We begin with an antibody Fv that had no settled place on its target, a bacterial GIY-YIG domain-containing protein: the prediction could not say with confidence how the two sat together. Nothing was measured in a lab, and every structure and effect here was computed.

The starting design was: VH: EVQLVQSGAEVKKPGSSVKVSCKASGGTLLDSYISWVRQAPGQGLEWMGGIIVFVDQTNYAQKFQGRVTITADESTSTAYMELSSLRSEDTAVYYCARSRAEFFDFLLDSWGQGTLVTVSS VL: NFMLTQPHSVSESPGKTVTISCTRSSGSIGRNYVYWYQQRPGSAPTTVIYRNNKRPSGVPDRFSGSIDSSSNSASLTISGLKTEDEADYYCQSGSLAEIVIVFGGGTKLTVL

The target was: MYYVYILRSSKSNILYYGYTEDLKKRFNEHNNGKSKFTKGHLPWKLVFYCAFVNKQKAKDFELYLKSGSGKAFVYKRLVDVALVKDVKGNE

The predicted pose of the binder on its target:
Amino acid sequence: MYYVYILRSSKSNILYYGYTEDLKKRFNEHNNGKSKFTKGHLPWKLVFYCAFVNKQKAKDFELYLKSGSGKAFVYKRLVDVALVKDVKGNE
Amino acid sequence: EVQLVQSGAEVKKPGSSVKVSCKASGGTLLDSYISWVRQAPGQGLEWMGGIIVFVDQTNYAQKFQGRVTITADESTSTAYMELSSLRSEDTAVYYCARSRAEFFDFLLDSWGQGTLVTVSS
Amino acid sequence: NFMLTQPHSVSESPGKTVTISCTRSSGSIGRNYVYWYQQRPGSAPTTVIYRNNKRPSGVPDRFSGSIDSSSNSASLTISGLKTEDEADYYCQSGSLAEIVIVFGGGTKLTVL
Repeated sequence: MYYVYILRSSKSNILYYGYTEDLKKRFNEHNNGKSKFTKGHLPWKLVFYCAFVNKQKAKDFELYLKSGSGKAFVYKRLVDVALVKDVKGNE
Repeated sequence: EVQLVQSGAEVKKPGSSVKVSCKASGGTLLDSYISWVRQAPGQGLEWMGGIIVFVDQTNYAQKFQGRVTITADESTSTAYMELSSLRSEDTAVYYCARSRAEFFDFLLDSWGQGTLVTVSS
Repeated sequence: NFMLTQPHSVSESPGKTVTISCTRSSGSIGRNYVYWYQQRPGSAPTTVIYRNNKRPSGVPDRFSGSIDSSSNSASLTISGLKTEDEADYYCQSGSLAEIVIVFGGGTKLTVL
């Protein structure tokens, strides 16, 4: 399974968009400070994820969510308007 | 399709702890957000907290922070709620309830049968 | 962090229409989905409305849900009241910011 996920920083209220093949491991890596970008914003909460059987579709969806229209979709449909801050991810 | 079966009623003394179990059948807890909701006699529903089973992420209502511990065992498809430092006002029916772990949608689509916990001196 | 306020009780005659309100104390009602549950004595709650206005399979179409941004409230409307509709009704919403769930205080519906 291939996962696309959204984290919210409890420190700075920003969103992080990610892709992984092992969501449990990757989430723990983020919260253990193992990722350069996300360690500055600990702790993180998982606020959305979905699973794909097709790797390319998962990567395409991650790319979409990081786009202007994808962020508007996330804002409107996937997360609370009270979370509205510009998303800062590794891309 | 997921059915939740809870442990039986308990009688507890003030100051003690209780641990209620919630076992899933007809599916897995892996895709679930398991919430714990209590209802005192003649009172409304009160959310205590929940767990995203897949990643072991717990979220607690502020009122219960520090007294409640929610865990899950994926191998047995069982979630647990432990409430410590019990008082008489903790006498209630305790429900487990399931959402899909799609956090945009907090629908509680399956409920356990409830567990009566009585705290008496 | 926020509360959902419901009337303590409502009553109406069979065949009539009742509306149960659910008012959010802070933040916009429209930013999070609202869910409605029915509870009969001695039973666990069951869903009658999800995602503001959708009905699960098996729930009669005389149950409907709506959102009113101007009053910062949600409503459950039950038309063609039947005696079997007599129950407690709870609204529920949440916050993705805090990953929390909040219930309204509940409304006892009596069908006279």

I will mark binder residues HC for the heavy chain and LC for the light chain, and residues with neither mark belong to the target. Numbering runs sequentially along each chain and follows no antibody scheme.

The first design carried LC L96D, in CDR-L3, which left the predicted hold on the target looser than at the start. A hydrophobic side chain had become a negatively charged one, which is generally costly to bury. Neither design could be placed reliably, though, so no particular contact could be blamed.

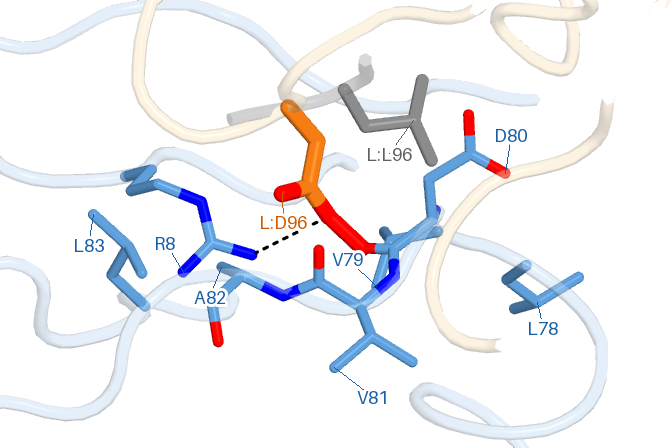
LC L96D near target R8 and L78 through L83, with the old side chain gray, the new one orange and the target blue. The close-ups each come from a single predicted structure, whose polar contacts are dashed; the text goes by what most predictions agree on, which may be fewer bonds.

The next design combined HC F54W, in CDR-H2, with LC G94L and LC S95I, in CDR-L3, and was expected to bind less tightly than the start. Each change added bulk and hydrophobic surface. The binder's placement remained uncertain, and this design alone could not separate their effects.

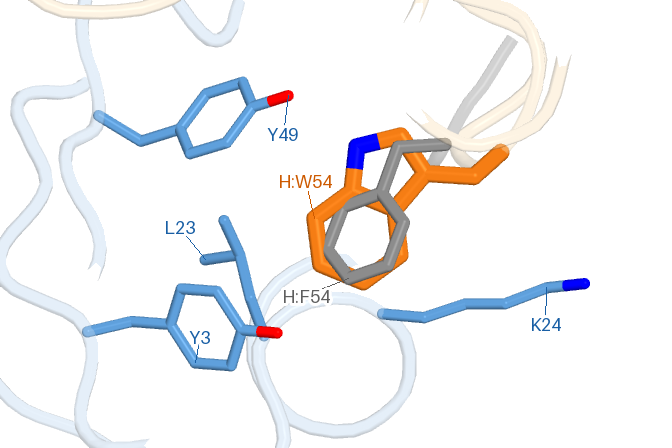
HC F54W, from the combined design, with target Y3, L23, K24 and Y49.

Made alone in the starting binder, HC F54W reduced predicted binding. The larger ring was therefore unfavorable even without the light-chain changes, although there was again no dependable structure to show why. The start remained the running best.

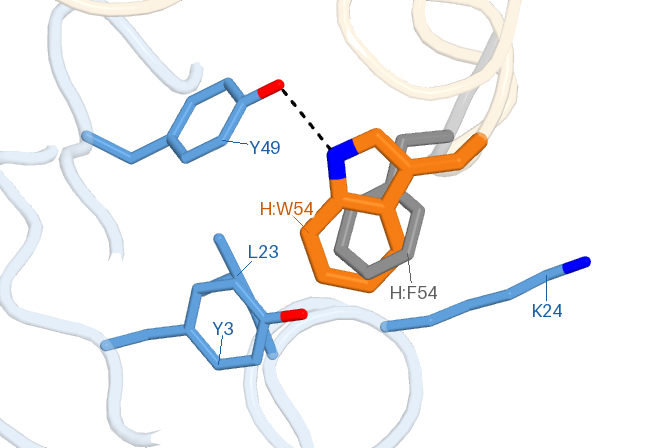
HC F54W on its own, beside target Y3, L23, K24 and Y49.

With HC F54I, the modelled interface was far better than that of the running best. The binder now took up a definite position, with the isoleucine against target Y3 and Y49, both on strands, and L23, on a helix. Since tryptophan had done worse than phenylalanine, and isoleucine much better, I would infer that this hydrophobic patch suited a compact, branched side chain better than a broad ring. This design became the running best.

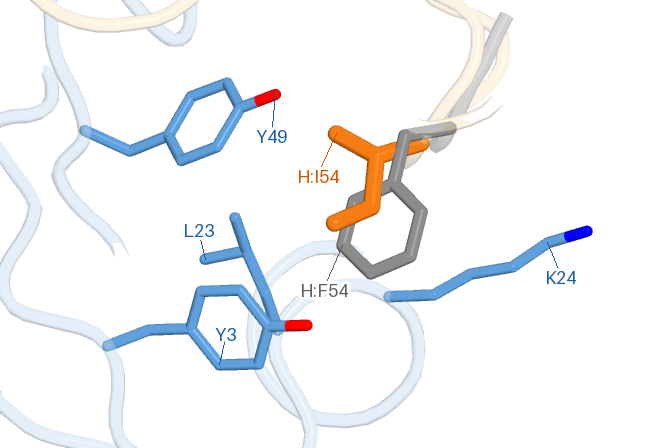
HC F54I among target Y3, L23, K24 and Y49.

HC A101Y, in CDR-H3, was predicted to be affinity-reducing. The alanine had rested on target Y49, and the tyrosine kept that contact while adding hydrogen bonds to the backbone of L46 and V47. Its neighbors paid for this, however. HC E102 lost its packing against target C50 and its hydrogen bond to the A51 backbone, and HC F103 lost its backbone pairing with Y49. Fitting in the ring probably displaced the loop from the target's strand, and the alanine stayed.

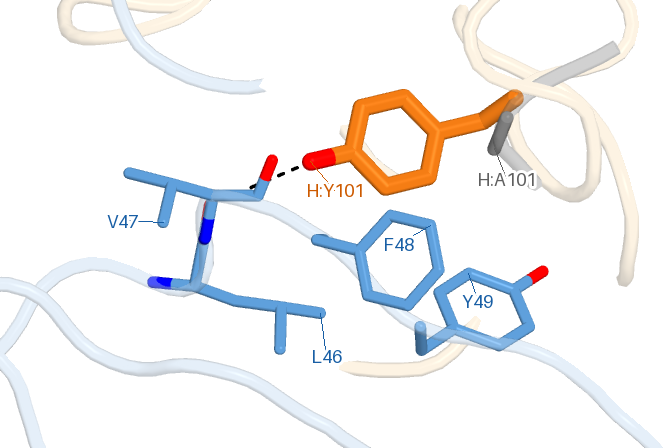
HC A101Y alongside target L46, V47, F48 and Y49.

After HC F103G, in the same loop, the binder was predicted to hold on more tightly than the running best. The phenylalanine's packing against target F48 disappeared, but the backbone-to-backbone hydrogen bond with Y49 survived, as it needed no side chain. Elsewhere, LC S95 gained a hydrogen bond to target D80. Removing the ring may have let the loops settle more comfortably, which would outweigh a lost contact. The glycine joined HC I54 in the running best.

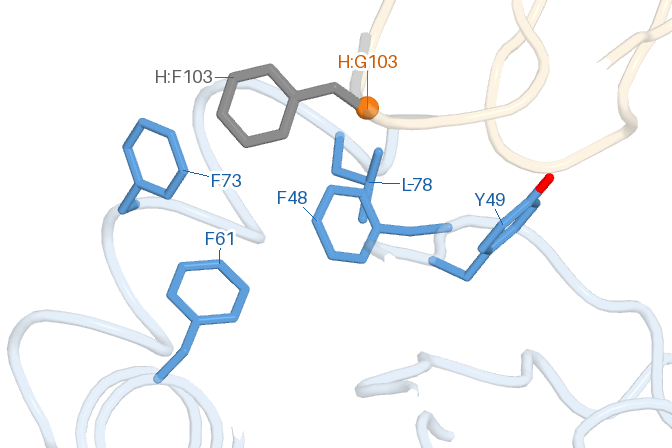
HC F103G with target F48, Y49, F61, F73 and L78.

HC A101I left the computed hold far looser than that of the running best. Isoleucine still touched target Y49, as alanine had, but HC E102 came away from Y49 and C50 and lost its hydrogen bond to the A51 backbone. Both an aromatic and an aliphatic replacement had now disturbed the same neighbor, which suggested that size was the difficulty at this position.

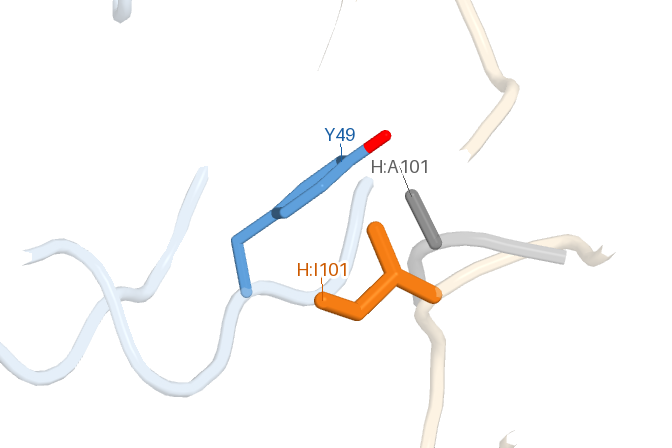
HC A101I next to target Y49.

The LC L96W variant was expected to bind about as well as the running best. Leucine had lain against target L78, in a loop, and tryptophan reached the adjoining helix residue R77 too, while LC Y33 gained a hydrogen bond to that arginine. There seemed to be room for a large ring here, but the added contacts brought no clear benefit, and the change was not kept.

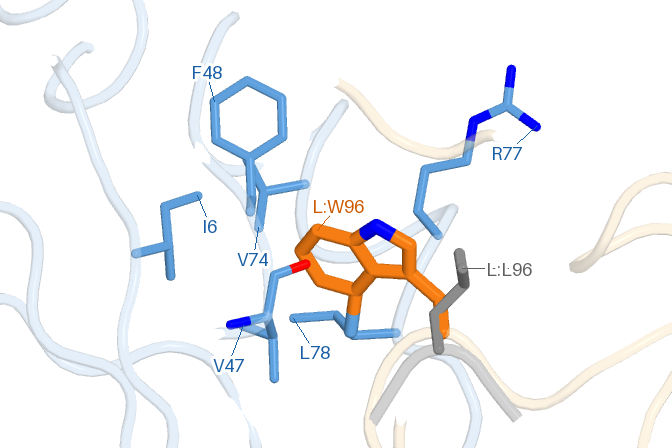
LC L96W with target I6, V47, F48, V74, R77 and L78.

One position along, LC A97V did not appreciably alter predicted binding. Its backbone hydrogen bond to target R8 persisted, while the side chain exchanged contact with V81 for R8, L78 and D80. LC Y33 again picked up a hydrogen bond to target R77, and LC R31 lost touch with D80. The gains and losses may have cancelled, and the running best stood.

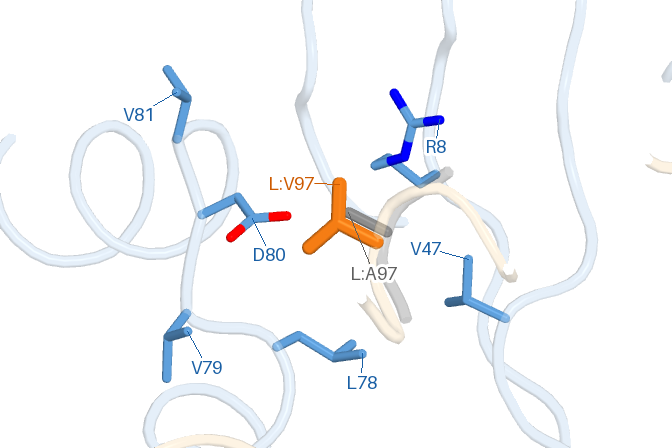
LC A97V amid target R8, V47 and L78 through V81.

For HC D56Y, in CDR-H2, the modelled interface was roughly equal to that of the running best. The aspartate had formed a salt bridge with target K24, whereas the tyrosine found no lasting partner, and LC R31 also slipped off target D80. The salt bridge apparently contributed little, as often happens when water competes for the charges. The aspartate was retained.

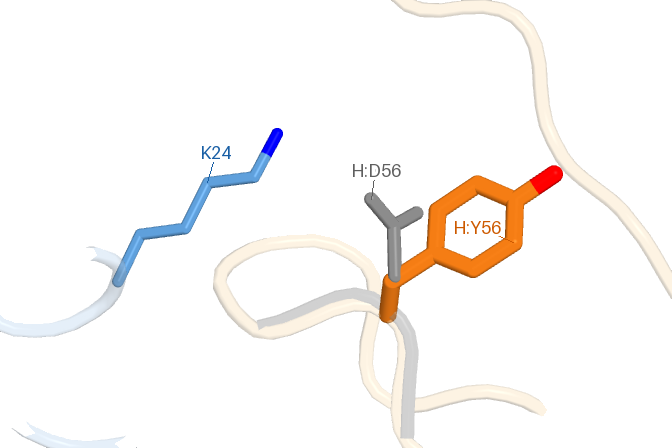
HC D56Y and target K24.

LC L96I came out as affinity-neutral in the prediction. Like tryptophan before it, isoleucine kept the contact with target L78 and added one with R77. This position seemed to accept hydrophobic side chains of quite different shapes, and the running best did not change.

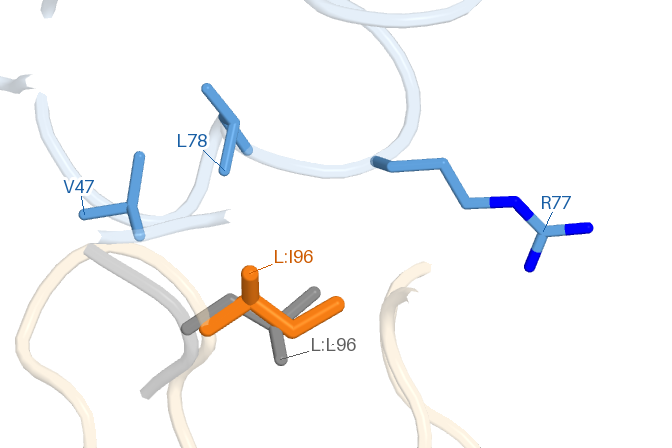
LC L96I near target V47, R77 and L78.

After HC D31H, LC L96Y and LC A97L were made together, the binder was expected to grip the target more tightly than the running best. In CDR-H1, the aspartate had only grazed target Y49, whereas histidine lay against both Y3 and Y49 and hydrogen-bonded to the latter. In CDR-L3, the new tyrosine leaned on target R77 in place of L78, and the new leucine traded V81 for R8 and L78 while keeping its backbone hydrogen bond to R8. LC Y33 gained its hydrogen bond to target R77, although HC E102 stopped packing against A51 and LC S95 let go of D80.

A ring that can both pack and hydrogen-bond is a plausible partner for the target's tyrosines, but none of these changes was tested alone, so the credit belonged to the set. All three were carried forward.

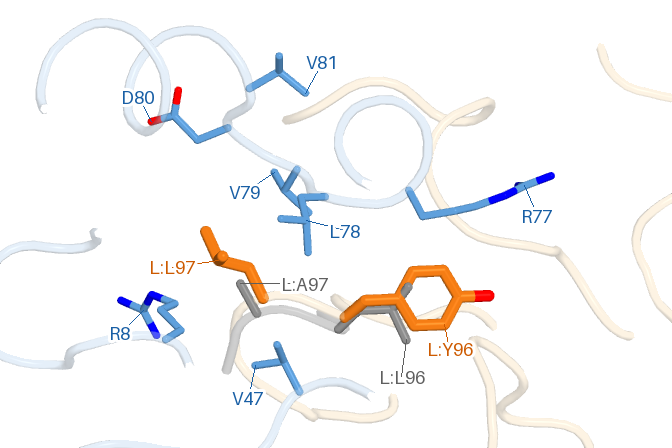
LC A97L and LC L96Y with target R8, V47 and R77 through V81.

The variant combining HC G103N, LC Y33E and LC S95D was predicted to bind less tightly than this new running best. The asparagine preserved the backbone pairing with target Y49, yet HC E102 lost its contact with C50 and its hydrogen bond to A51. In CDR-L1, glutamate gave up the tyrosine's packing and hydrogen bond with target R77, so an opposite charge was not enough to engage that arginine. LC D95, like the serine before it, had no stable partner. LC E98 gained a salt bridge and a backbone hydrogen bond to target K45, which evidently did not compensate. Either chain could have caused the decline, and the set was dropped.

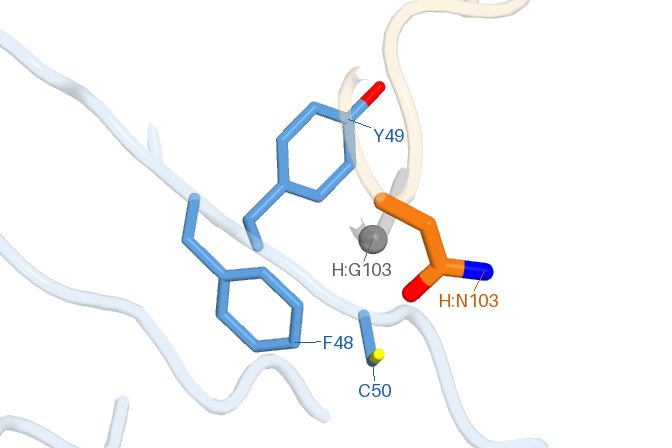
HC G103N beside target F48, Y49 and C50.

In this binder, LC Y33W made no real difference to computed binding. Tryptophan still lay against target R77 but lacked the tyrosine's hydrogen bond, and LC L97 gained contact with D80. An aromatic face against the arginine may thus have mattered more than the hydrogen bond. The running best kept its tyrosine.

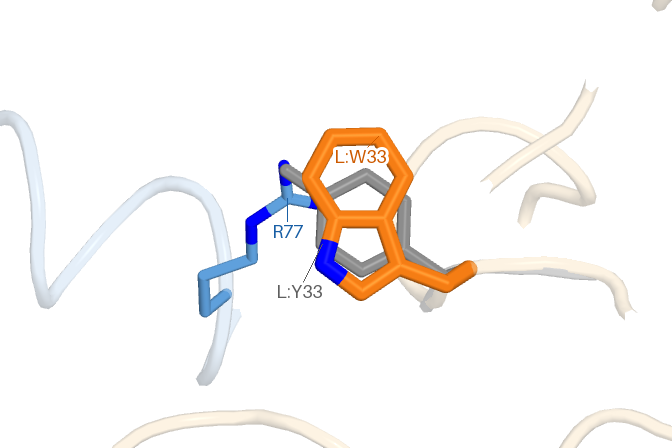
LC Y33W with target R77.

With HC I52L, HC G103F and LC I99Q together, the predicted interface was worse than that of the running best. The leucine turned a glancing contact with target L46 into proper packing, and HC F104 gained contact with V47. The glutamine exchanged packing against target K45 and V47 for a hydrogen bond to the L46 backbone. The restored phenylalanine, however, lost the backbone pairing with target Y49 and held nothing steadily. HC E102 again parted from target C50 and A51, and HC H31 from Y3. That fitted the earlier preference for HC G103, though the other changes may have shared the blame. None was kept.

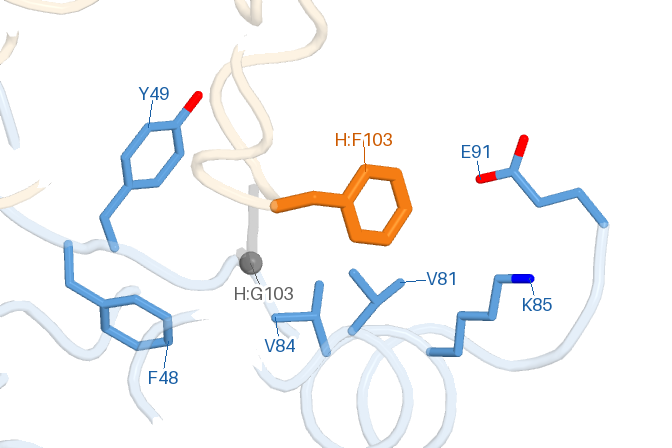
HC G103F with target F48, Y49, V81, V84, K85 and E91.

LC L97V was computed to be neutral for affinity. The shorter side chain still reached target R8 and L78, although the backbone hydrogen bond to R8 went, as did the packing of LC Y33 against R77. The contacts did not explain why those losses cost so little. The leucine stayed.

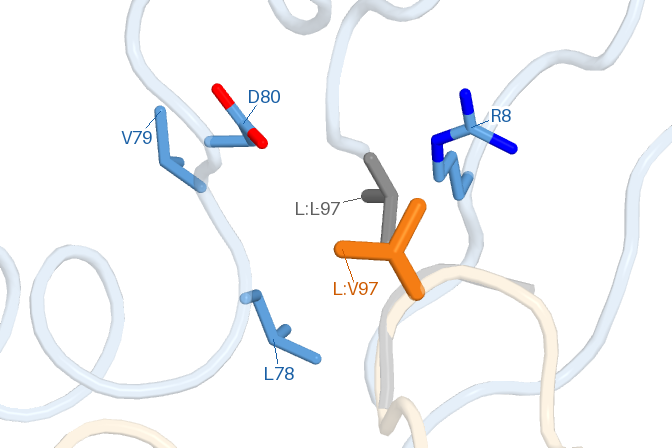
LC L97V near target R8, L78, V79 and D80.

After HC I52L, HC V55I and HC A101G, the modelled binder held on about as tightly as the running best. HC L52 met target Y49, where the isoleucine had only brushed L46. HC I55 kept the valine's contacts with target L23, F27 and L46 and added K24, while HC G101 retained just a trace of the alanine's contact with Y49. The backbone of LC G30 gained a hydrogen bond to target R77, and HC N59 lost one to K45. Unlike the bulky replacements for the alanine, glycine came with no loss at HC E102, consistent with a size limit there. The running best was unchanged.

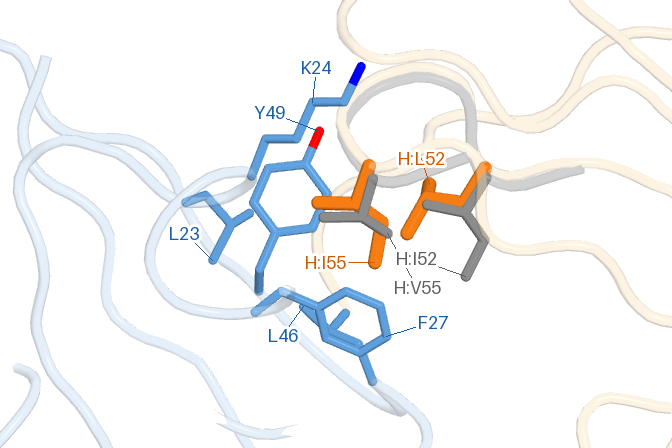
HC V55I and HC I52L with target L23, K24, F27, L46 and Y49.

The best design overall therefore carried HC D31H, HC F54I, HC F103G, LC L96Y and LC A97L. It ranked far above the start, and its interface was predicted with confidence.

Its sequence was: VH: EVQLVQSGAEVKKPGSSVKVSCKASGGTLLHSYISWVRQAPGQGLEWMGGIIVIVDQTNYAQKFQGRVTITADESTSTAYMELSSLRSEDTAVYYCARSRAEGFDFLLDSWGQGTLVTVSS VL: NFMLTQPHSVSESPGKTVTISCTRSSGSIGRNYVYWYQQRPGSAPTTVIYRNNKRPSGVPDRFSGSIDSSSNSASLTISGLKTEDEADYYCQSGSYLEIVIVFGGGTKLTVL

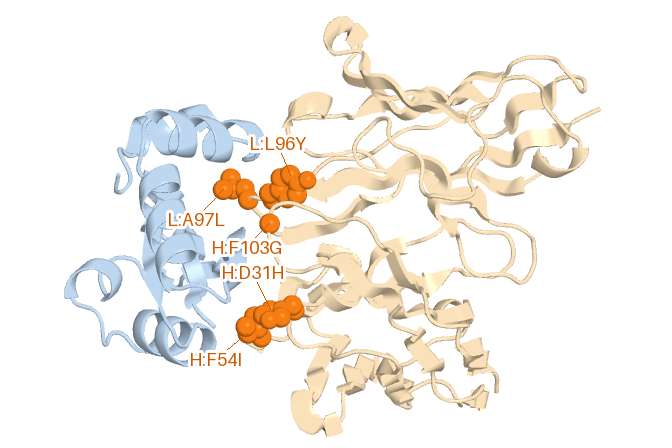
The whole final complex, with the target pale blue, the binder pale orange and the side chains that differ from the start as orange spheres.

So what did this target want from a binder? The predictions favored a close fit around its strand residues K45 through A51, and especially Y49. In CDR-H2, that meant compact, branched hydrophobic side chains: above all HC I54 against target Y3, L23 and Y49, with HC V55 beside it on L23, F27 and L46. In CDR-H3, it meant small residues, HC A101 and HC G103, with the backbone paired to target Y49, HC E102 reaching C50 and A51, and HC F104 lying on F48, F73 and R77.

Around that core, the predictions favored HC H31, LC Y96 and LC L97 as a set, placing rings against the target's tyrosines and R77, and an aliphatic side chain against R8 and L78. The light chain allowed some latitude, accepting either aromatic tried at LC 33 and several hydrophobic side chains at LC 96 and LC 97, and the salt bridge from HC D56 appeared dispensable.

The predictions argued against aromatic rings at HC 54, bulk at HC 101 or HC 103, and aspartate at LC 96. Once the binder had a definite position, every design that fell behind had pulled HC E102 away from target C50 and A51, so the favored designs kept CDR-H3 seated along that strand, whatever new contacts were on offer elsewhere.